# A nanobody on the helical face of a mycobacterial anti-sigma factor antagonist

The surface at stake is a mostly helical face of the target, edged by loops. Two helices supply a mixture of greasy side chains, small polar ones and an adjacent pair of opposite charges. Beside them lie a proline-rich stretch near the target's N-terminus and a short loop with exposed backbone. A binder here has to satisfy oily, charged and backbone features all at once.

The target is an anti-sigma factor antagonist from Mycobacteriaceae, and the binder is a nanobody. Every structure and every verdict below, better, worse or unchanged, comes from computation and not from a binding experiment.

Target sequence: MDQRPPFPIVVGGRNNDCVISQEAIGRVVVVSVAGVLDMLTSPQLEAGIAEALQKGPSAVIIDLTDVNFLASAGMSALLAARDQVGPAIRFAVVADSPATSRPLTLVGLADVIGLHRTVSDARAAVEE

Starting nanobody: EVQLVESGGGLVQAGGSLRLSCVASGINVEDAVLAWYRQPPGNERDWVATIYRRYVSYADSVKGRFTVSRDNAKNTLYLQMNSLEPEDTATYYCWDLENEIWGQGTLVTVSS

Predicted structure:
């Protein structure tokens, strides 16, 4: 049987730093990720989400604009974040690159995570 | 070792229904990100549906006709296919995102 993924994905990490930062914009917390999101760096995202939730936000946006490598474990971390935030808080992900939005779309996760191309679009969606 | 085994494929008339199963071992379907894909003859694999806990998404071509579900006690993922059309003819595969593992596939043939 064919054991390859159903689409080209980046396999294996160029394991480097993952920088997590966040900014509250009104009642929305934007959690920005830079660098690599994979098995080694995903715990930093989990901790960032936990910190964001302590602020009592109405919405959490994960901004992947500066992510240059998104592994399958990183995609799993985004889903775990969606679940951790829960249905009562609005949730969206910002990605618009071959390294991020394309693999998310090809595995059928775009709708689940609320994928948008820009932070501006994501904010509009979660502030409705 | 993670393994996925599909079954339930066969020959069905257009408009008919079929239920596919994907039995998993080495992972828990309750917590896994699992998907169904299909490969029509001579074509690439196309995404059909993805399930993760309470979240499910479907390709536009199957919305309203196909339903994904799980039986956690049997560690099994299901694909209920209704209102089948000849264009649904394909080998159907289940796939696990985190381990990047495919099942062996089960053939569905929809005759007109």
């Amino acid at each position: 049987m064919d054991q390859r993924p159903p689409f080209p994905i980046v396999v294996g990490g160029r394991n480097n730093d993952c920088v997590i930062s966040q900014e509250a914009i009104g009642r929305v917390v934007v959690v920005s990720v830079a660098g690599v999101l994979d098995m080694l760096t995903s715990p930093q995202l989990e901790a960032g989400i936990a910190e964001a939730l302590q602020k009592g936000p109405s919405a959490v946006i994960i901004d992947l604009t500066d992510v240059n490598f998104l592994a399958s474990a990183g995609m799993s971390a985004l889903l775990a974040a969606r679940d951790q935030v829960g249905p009562a808080i609005r949730f969206a992900v910002v990605a618009d690159s071959p390294a991020t939005s394309r693999p998310l779309t090809l595995v059928g996760l775009a709708d689940v995570i609320g994928l948008h191309r820009t932070v501006s679009d994501a904010r509009a969606a979660v502030e409705e | 070792e993670v393994q996925l085994v599909e079954s339930g494929g066969g020959l069905v008339q257009a408009g008919g229904s079929l239920r596919l199963s994907c039995v998993a071992s080495g992972i828990n379907v309750e917590d896994a990100v699992l998907a169904w894909y299909r490969q029509p003859p001579g074509n690439e694999r196309d995404w059909v549906a993805t399930i993760y806990r309470r979240y499910v998404s479907y390709a536009d071509s199957v919305k309203g006709r196909f339903t994904v579900s799980r039986d956690n006690a049997k560690n099994t993922l299901y694909l209920q296919m209704n209102s089948l059309e000849p264009e649904d003819t394909a080998t159907y595969y289940c796939w696990d995102l985190e381990n990047e593992i495919w099942g062996q596939g089960t053939l569905v043939t929809v005759s007109s």

Residues are numbered sequentially along each chain, so nanobody positions may differ from antibody numbering schemes.

In the starting model, the nanobody's CDR1 residue Val33 and CDR2 residue Tyr52 rest against the target's Leu79. Binder Arg53 and Arg54 form salt bridges with target Asp83, while binder Tyr55 covers target Arg82 and Val112. The side chains of binder Thr50 and Ser57 hydrogen-bond to the target backbone at Val107 and Gly108. In CDR3, Trp95 lies on target Pro6 and Val107, Leu97 on Ser72 and Met75, and Glu100 hydrogen-bonds to Ser72. Framework residues Tyr37, Trp47 and Trp102 complete the contact, chiefly around the target's N-terminal prolines and the Val107 loop. Each variant below is built on the incumbent, the best design so far.

## CDR1 and the floor of CDR2, facing Leu79 and Val107

The first variant carries Val33 to Phe in CDR1. It is far inferior to the incumbent by the score, so the starting design stays. Val33 touches target Leu79; Phe33 keeps that contact and adds Leu109. Elsewhere, binder Tyr52 and Ser57 gain hydrogen bonds to target Asp83 and Asp111, while binder Leu97 loses its packing on Ser72. The contact tally alone does not account for so large a drop, though the bulk of Phe may be too much for this spot.

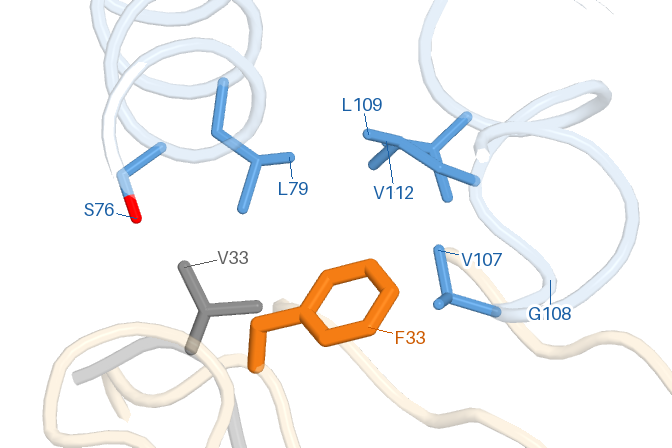
Val33 to Phe, with the old side chain in gray, the new one in orange and target residues including Leu79 and Leu109 in blue. These views use one predicted model apiece and draw its polar contacts as dashes; a bond that most other predictions lack is treated as absent in the text.

The next variant combines two CDR2 mutations, Thr50 to Gly and Tyr52 to Ala. By the score it is far inferior, and the incumbent is unchanged. Thr50 had a side-chain hydrogen bond to the target's Val107 backbone and Tyr52 lay on target Leu79; Gly50 and Ala52 make only marginal contact. The nanobody also shifts, and binder Tyr37 and Trp95 come away from target Pro6. Losing two useful side chains probably weakens the predicted anchoring, but the pair cannot be separated.

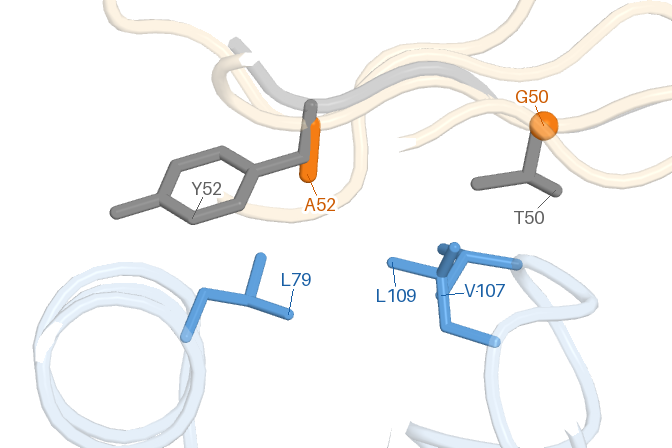
Thr50 to Gly and Tyr52 to Ala, with the old binder laid onto the new pose near target Leu79, Val107 and Leu109.

Val33 to His and Thr50 to Gln come together in the following variant. Again the score puts it far below the incumbent, which remains in place. The modelling settles on no trustworthy placement, so there are no new contacts to interpret. His33 is larger and more polar than the Val that met target Leu79, and Gln50 is longer than the Thr that reached the Val107 backbone. Either change could be to blame.

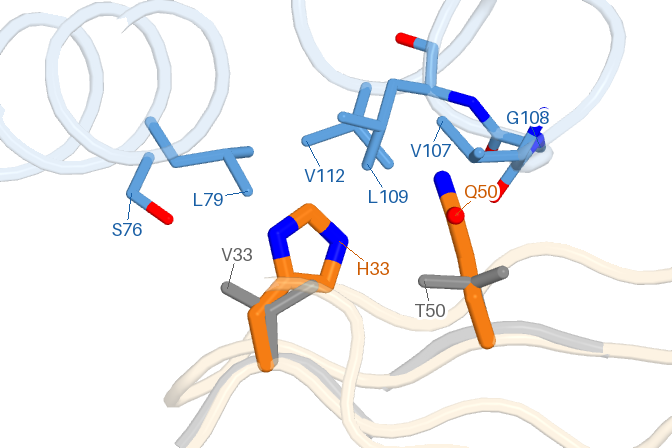
Val33 to His and Thr50 to Gln, with the variant laid onto the earlier design's pose near target Leu79, Val107 and Gly108.

## CDR3 beside Ser72 and Ala73

In CDR3, Glu98 to Leu is tested alone. This variant is superior by the score and becomes the incumbent. Glu98 sits at the margin of target Ser72 and Ser76 with little real contact, whereas Leu98 rests against target Ala73. A plausible reason is that a nonpolar side chain suits nonpolar Ala73 better than a charged one that had found no partner.

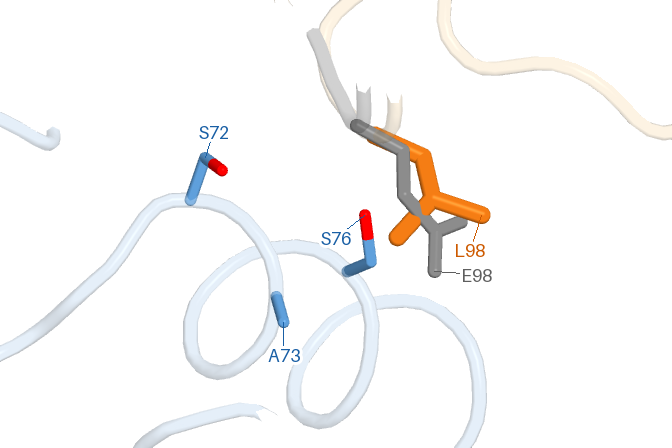
Glu98 to Leu in CDR3, shown with target Ser72, Ala73 and Ser76.

## The charged edge, Arg82 and Asp83

Two mutations arrive together here: Arg53 to Lys in CDR2 and Asn99 to Ser in CDR3. The score rates the pair superior, and both are carried forward. Lys53 retains the salt bridge to target Asp83 and also packs against it. Position 99 has no steady contact with the target before or after. The positive charge facing Asp83 is preserved, so the contacts give no clear reason for the gain, and neither mutation can claim it.

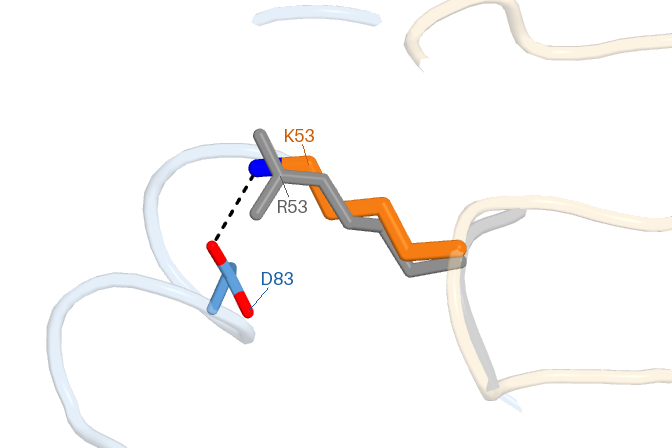
Arg53 to Lys in CDR2, shown with target Asp83.

Next, Tyr55 to Asp is placed on this new incumbent. The result is superior by the score, and Asp55 is kept. Tyr55 had covered target Arg82 and Val112; Asp55 still touches Val112 but now forms a salt bridge with Arg82. Binder Tyr52 gains a hydrogen bond to target Asp83, while binder Arg54 gives up its salt bridge there. The likely benefit is the pairing of opposite charges at Arg82.

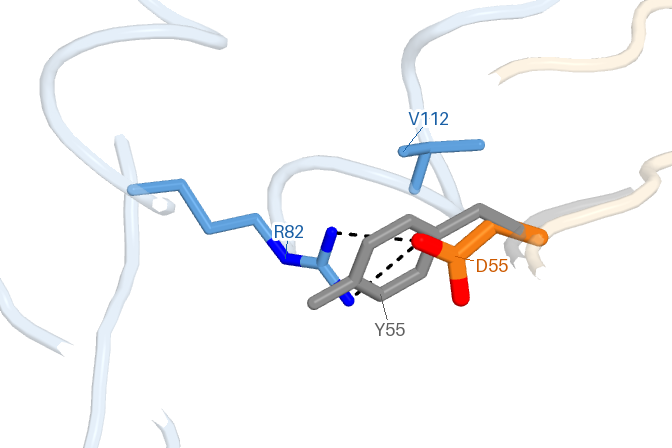
Tyr55 to Asp, with the old binder laid onto the new pose near target Arg82 and Val112.

## Trp95 and the N-terminal prolines

At the CDR3 position facing the target's N-terminal stretch, the mutation is Trp95 to Phe. By the score the variant is level with the incumbent, which is retained. Trp95 now spans target Pro6, Phe7 and Val107; Phe95 holds on to Pro6 alone, while binder Leu97 picks up contact with Val107. An aromatic ring is still there to lie against the proline, which may be why the smaller side chain costs so little.

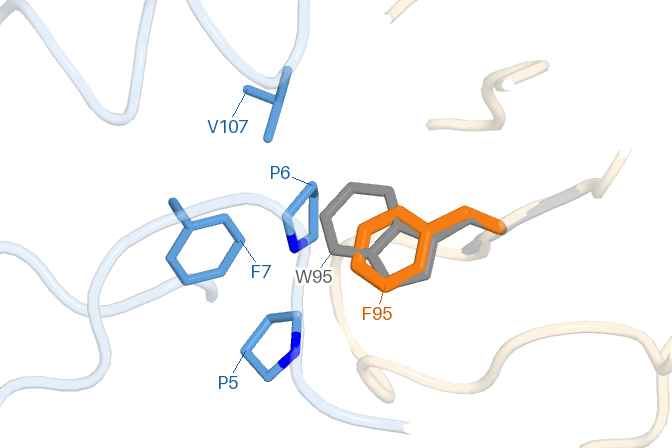
Trp95 to Phe in CDR3, shown with target Pro5, Pro6, Phe7 and Val107.

## CDR2 paired with its neighbours

The following variant joins Tyr52 to Pro in CDR2 with Leu98 to Gln in CDR3. It is far inferior by the score, leaving the incumbent as it was. Tyr52 had packed on target Leu79 and Asp83 and hydrogen-bonded to Asp83; Pro52 touches only Val112. Gln98 exchanges contact with target Ala73 for a hydrogen bond to Ser76. Binder Ser57 also loses its hydrogen bond to the Gly108 backbone. Pro cannot replace the aromatic ring and hydroxyl of Tyr, a likely part of the problem, though the share owed to Gln98 is unknown.

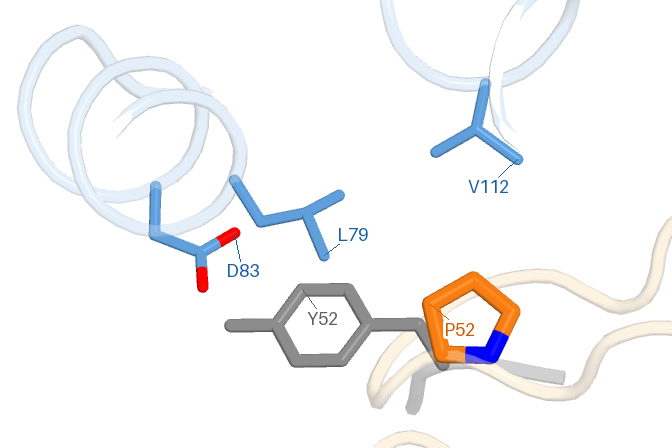
Tyr52 to Pro in CDR2, shown with target Leu79, Asp83 and Val112.

Val33 to Phe returns, this time with Asp55 to Ser. The score places this variant far below the incumbent, and neither mutation is kept. Phe33 again reaches target Leu79 and Leu109. Ser55 stays near Val112 but replaces the salt bridge to Arg82 with a hydrogen bond. The pose moves, costing binder Tyr37 and Trp95 their contact with target Pro6 and binder Ser57 its hydrogen bond to Gly108. Bulk at 33 and the missing charge at 55 are both reasonable suspects, and this variant cannot divide the loss between them.

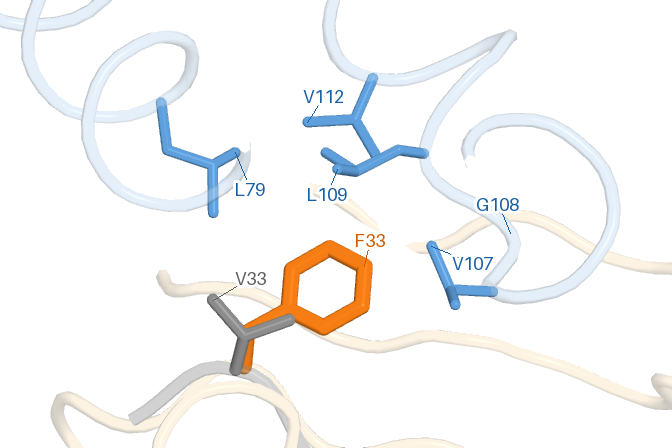
Val33 to Phe in CDR1, shown with target Leu79, Leu109 and Val112.

## Leu97 and Trp95 at the heart of CDR3

Leu97 to Pro is a single CDR3 mutation. It proves far inferior by the score, and Leu97 stays. In the incumbent, Leu97 packs on target Ser72 and Met75, and its backbone hydrogen-bonds to Ser72. Pro97 has none of these contacts and meets Val107 instead. The nanobody shifts, with binder Tyr37 leaving target Pro6 and binder Asp55 leaving Val112. The rigid Pro ring is probably a poor stand-in for the flexible Leu side chain.

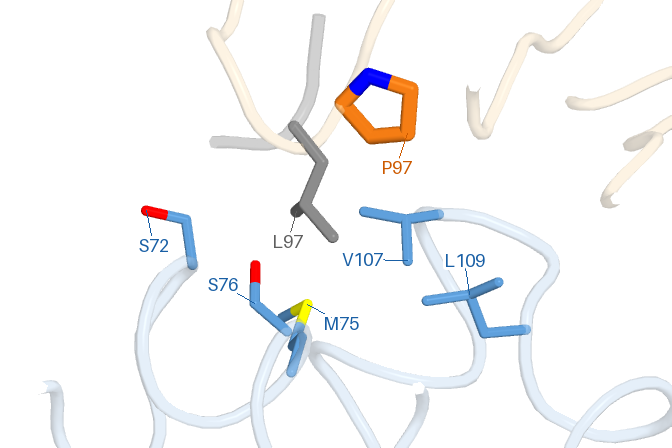
Leu97 to Pro in CDR3, shown with target Ser72, Met75 and Val107.

The same residue is then changed from Leu97 to Glu. This too is far inferior by the score, and the incumbent holds. Glu97 keeps the backbone hydrogen bond to target Ser72, keeps contact with Ser72 and Met75, and even adds a hydrogen bond to Ser76. Yet binder Tyr37 and Trp95 lose target Pro6, and binder Ser57 loses the Gly108 backbone. One likely cost is putting a negative charge where a greasy side chain had met Met75.

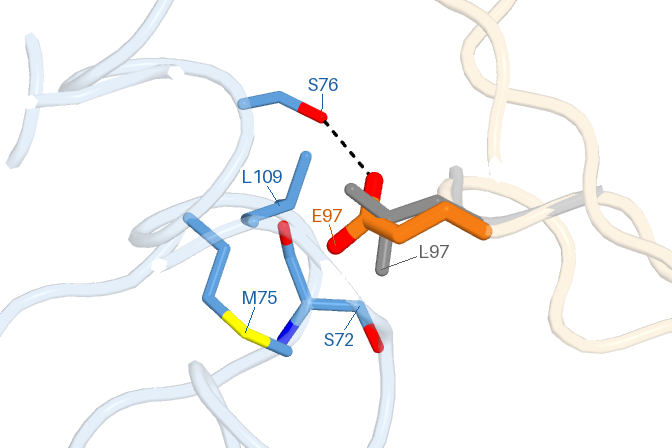
Leu97 to Glu in CDR3, shown with target Ser72, Met75 and Ser76.

Attention returns to position 95 with Trp95 to Leu. The variant is far inferior by the score, so Trp95 remains. Leu95 has no steady contact with the target, giving up Pro6, Phe7 and Val107. Binder Tyr37 also leaves Pro6, and framework Trp102 loses Gln3 and its hydrogen bond to the Arg4 backbone. Phe95 kept its hold on Pro6 and Leu95 does not, which suggests that an aromatic ring matters here more than greasiness alone.

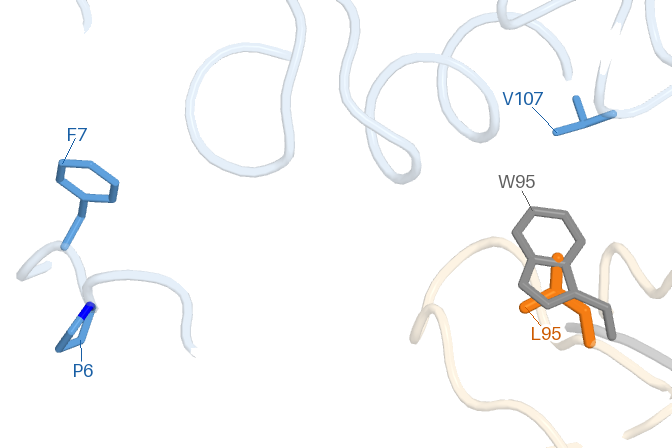
Trp95 to Leu in CDR3, shown with target Pro6, Phe7 and Val107.

## The outer rim of CDR2

Asp55 to Trp puts a large aromatic residue at the rim. By the score it is inferior, and Asp55 stays. Trp55 spreads over target Arg82, Asp83 and Val112, but the salt bridge to Arg82 is gone. So are binder Tyr52's hydrogen bond to Asp83 and binder Ser57's to the Gly108 backbone. Broader contact apparently does not make up for the lost charge pairing.

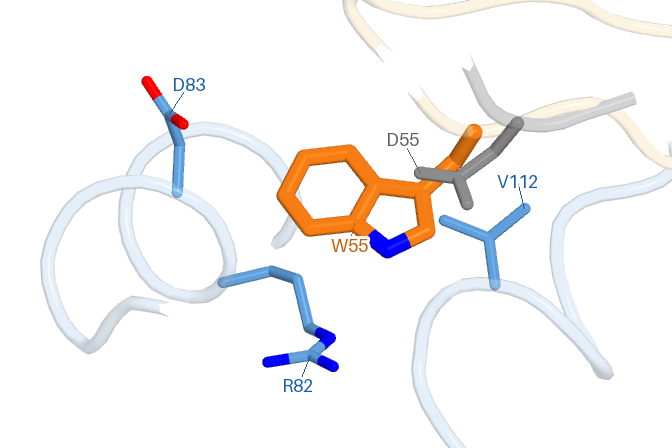
Asp55 to Trp in CDR2, shown with target Arg82, Asp83 and Val112.

Lys53 to Arg restores the original residue at this position within the current incumbent. The two are equal by the score, and Lys53 is kept. Either side chain forms the salt bridge with target Asp83, so the positive charge seems to matter more than which residue carries it.

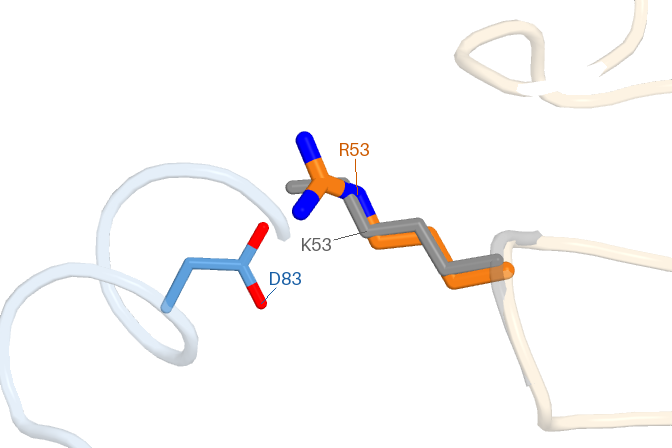
Lys53 to Arg in CDR2, shown with target Asp83.

Nearby, the mutation is Ser57 to Thr. It neither gains nor loses by the score, and the incumbent keeps Ser57. Thr57 makes the same side-chain hydrogen bond to the target's Gly108 backbone. Both residues carry a hydroxyl, and the extra methyl group appears to be tolerated.

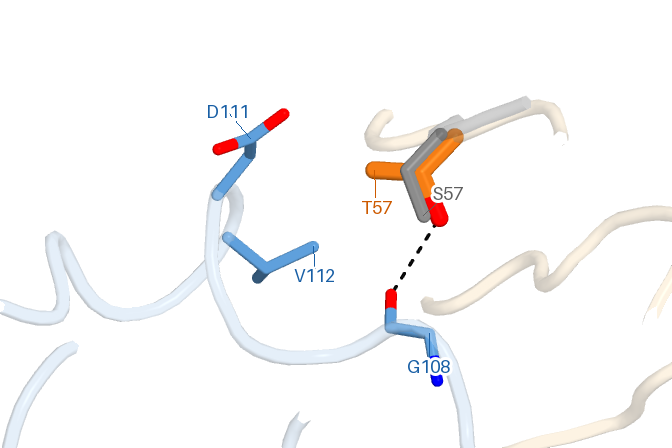
Ser57 to Thr in CDR2, shown with target Gly108, Asp111 and Val112.

Ser57 to Lys tests a long, charged side chain at the same place. The variant is inferior by the score, and Ser57 stays. Lys57 lies against target Asp111 and Val112 but forfeits the hydrogen bond to the Gly108 backbone. Despite its charge, it forms no salt bridge with Asp111 in the model, so the small hydroxyl residue is probably the better fit.

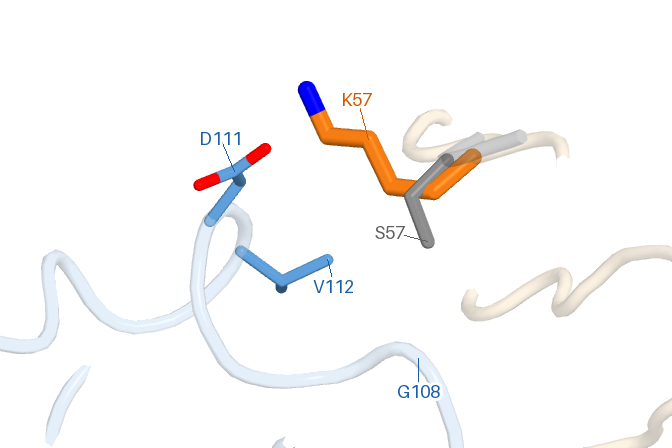
Ser57 to Lys in CDR2, shown with target Gly108, Asp111 and Val112.

## The assembled interface

The overall best design is the incumbent carrying Arg53 to Lys, Tyr55 to Asp, Glu98 to Leu and Asn99 to Ser. It is far superior to the starting nanobody by the score, and its interface is modelled with confidence.

Final nanobody: EVQLVESGGGLVQAGGSLRLSCVASGINVEDAVLAWYRQPPGNERDWVATIYKRDVSYADSVKGRFTVSRDNAKNTLYLQMNSLEPEDTATYYCWDLLSEIWGQGTLVTVSS

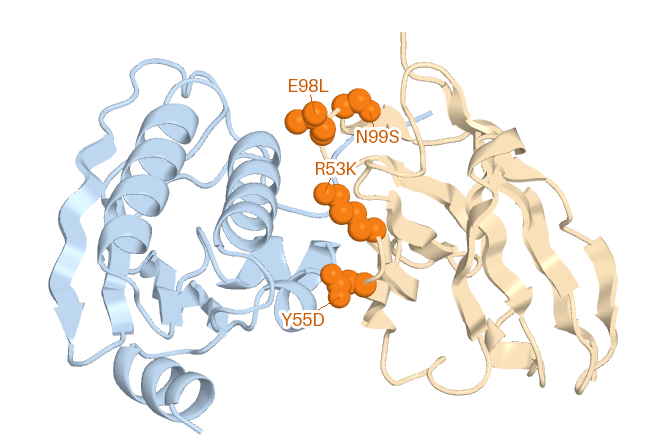
The whole final complex, with the target in pale blue, the binder in pale orange and the side chains that differ from the start as orange spheres.

## What this target wants from a binder

The predictions favor a greasy, aromatic centre ringed by well-matched polar contacts. In CDR3, position 95 calls for an aromatic side chain against target Pro6: Trp and Phe score alike, while Leu fails badly. Position 97 favors Leu beside Ser72 and Met75, with both Pro and Glu far inferior. At position 98, Leu against Ala73 is preferred to Glu; Gln was seen only alongside a change at Tyr52, so its own effect is open.

In CDR2, position 55 favors Asp, whose negative charge pairs with target Arg82; Trp is inferior, and Ser did poorly only in company with Phe33. Position 53 needs a positive charge for Asp83, from Lys or Arg. Position 57 favors a small hydroxyl residue, Ser or Thr, that reaches the Gly108 backbone, and Lys is best avoided. Tyr52 and Thr50 look worth keeping, a more tentative lesson because they were changed only in combination.

In CDR1, Val33 is best left small: Phe alone is far inferior, and His fared no better in a pair. Tyr37, Trp47, Glu100 and Trp102 also make contacts in the final model but were never varied, so their importance is inferred from position alone. The wider caution is that added contacts do not guarantee a better score. Phe33, Glu97 and Trp55 each gain some, and each variant still falls behind, often as contacts elsewhere give way.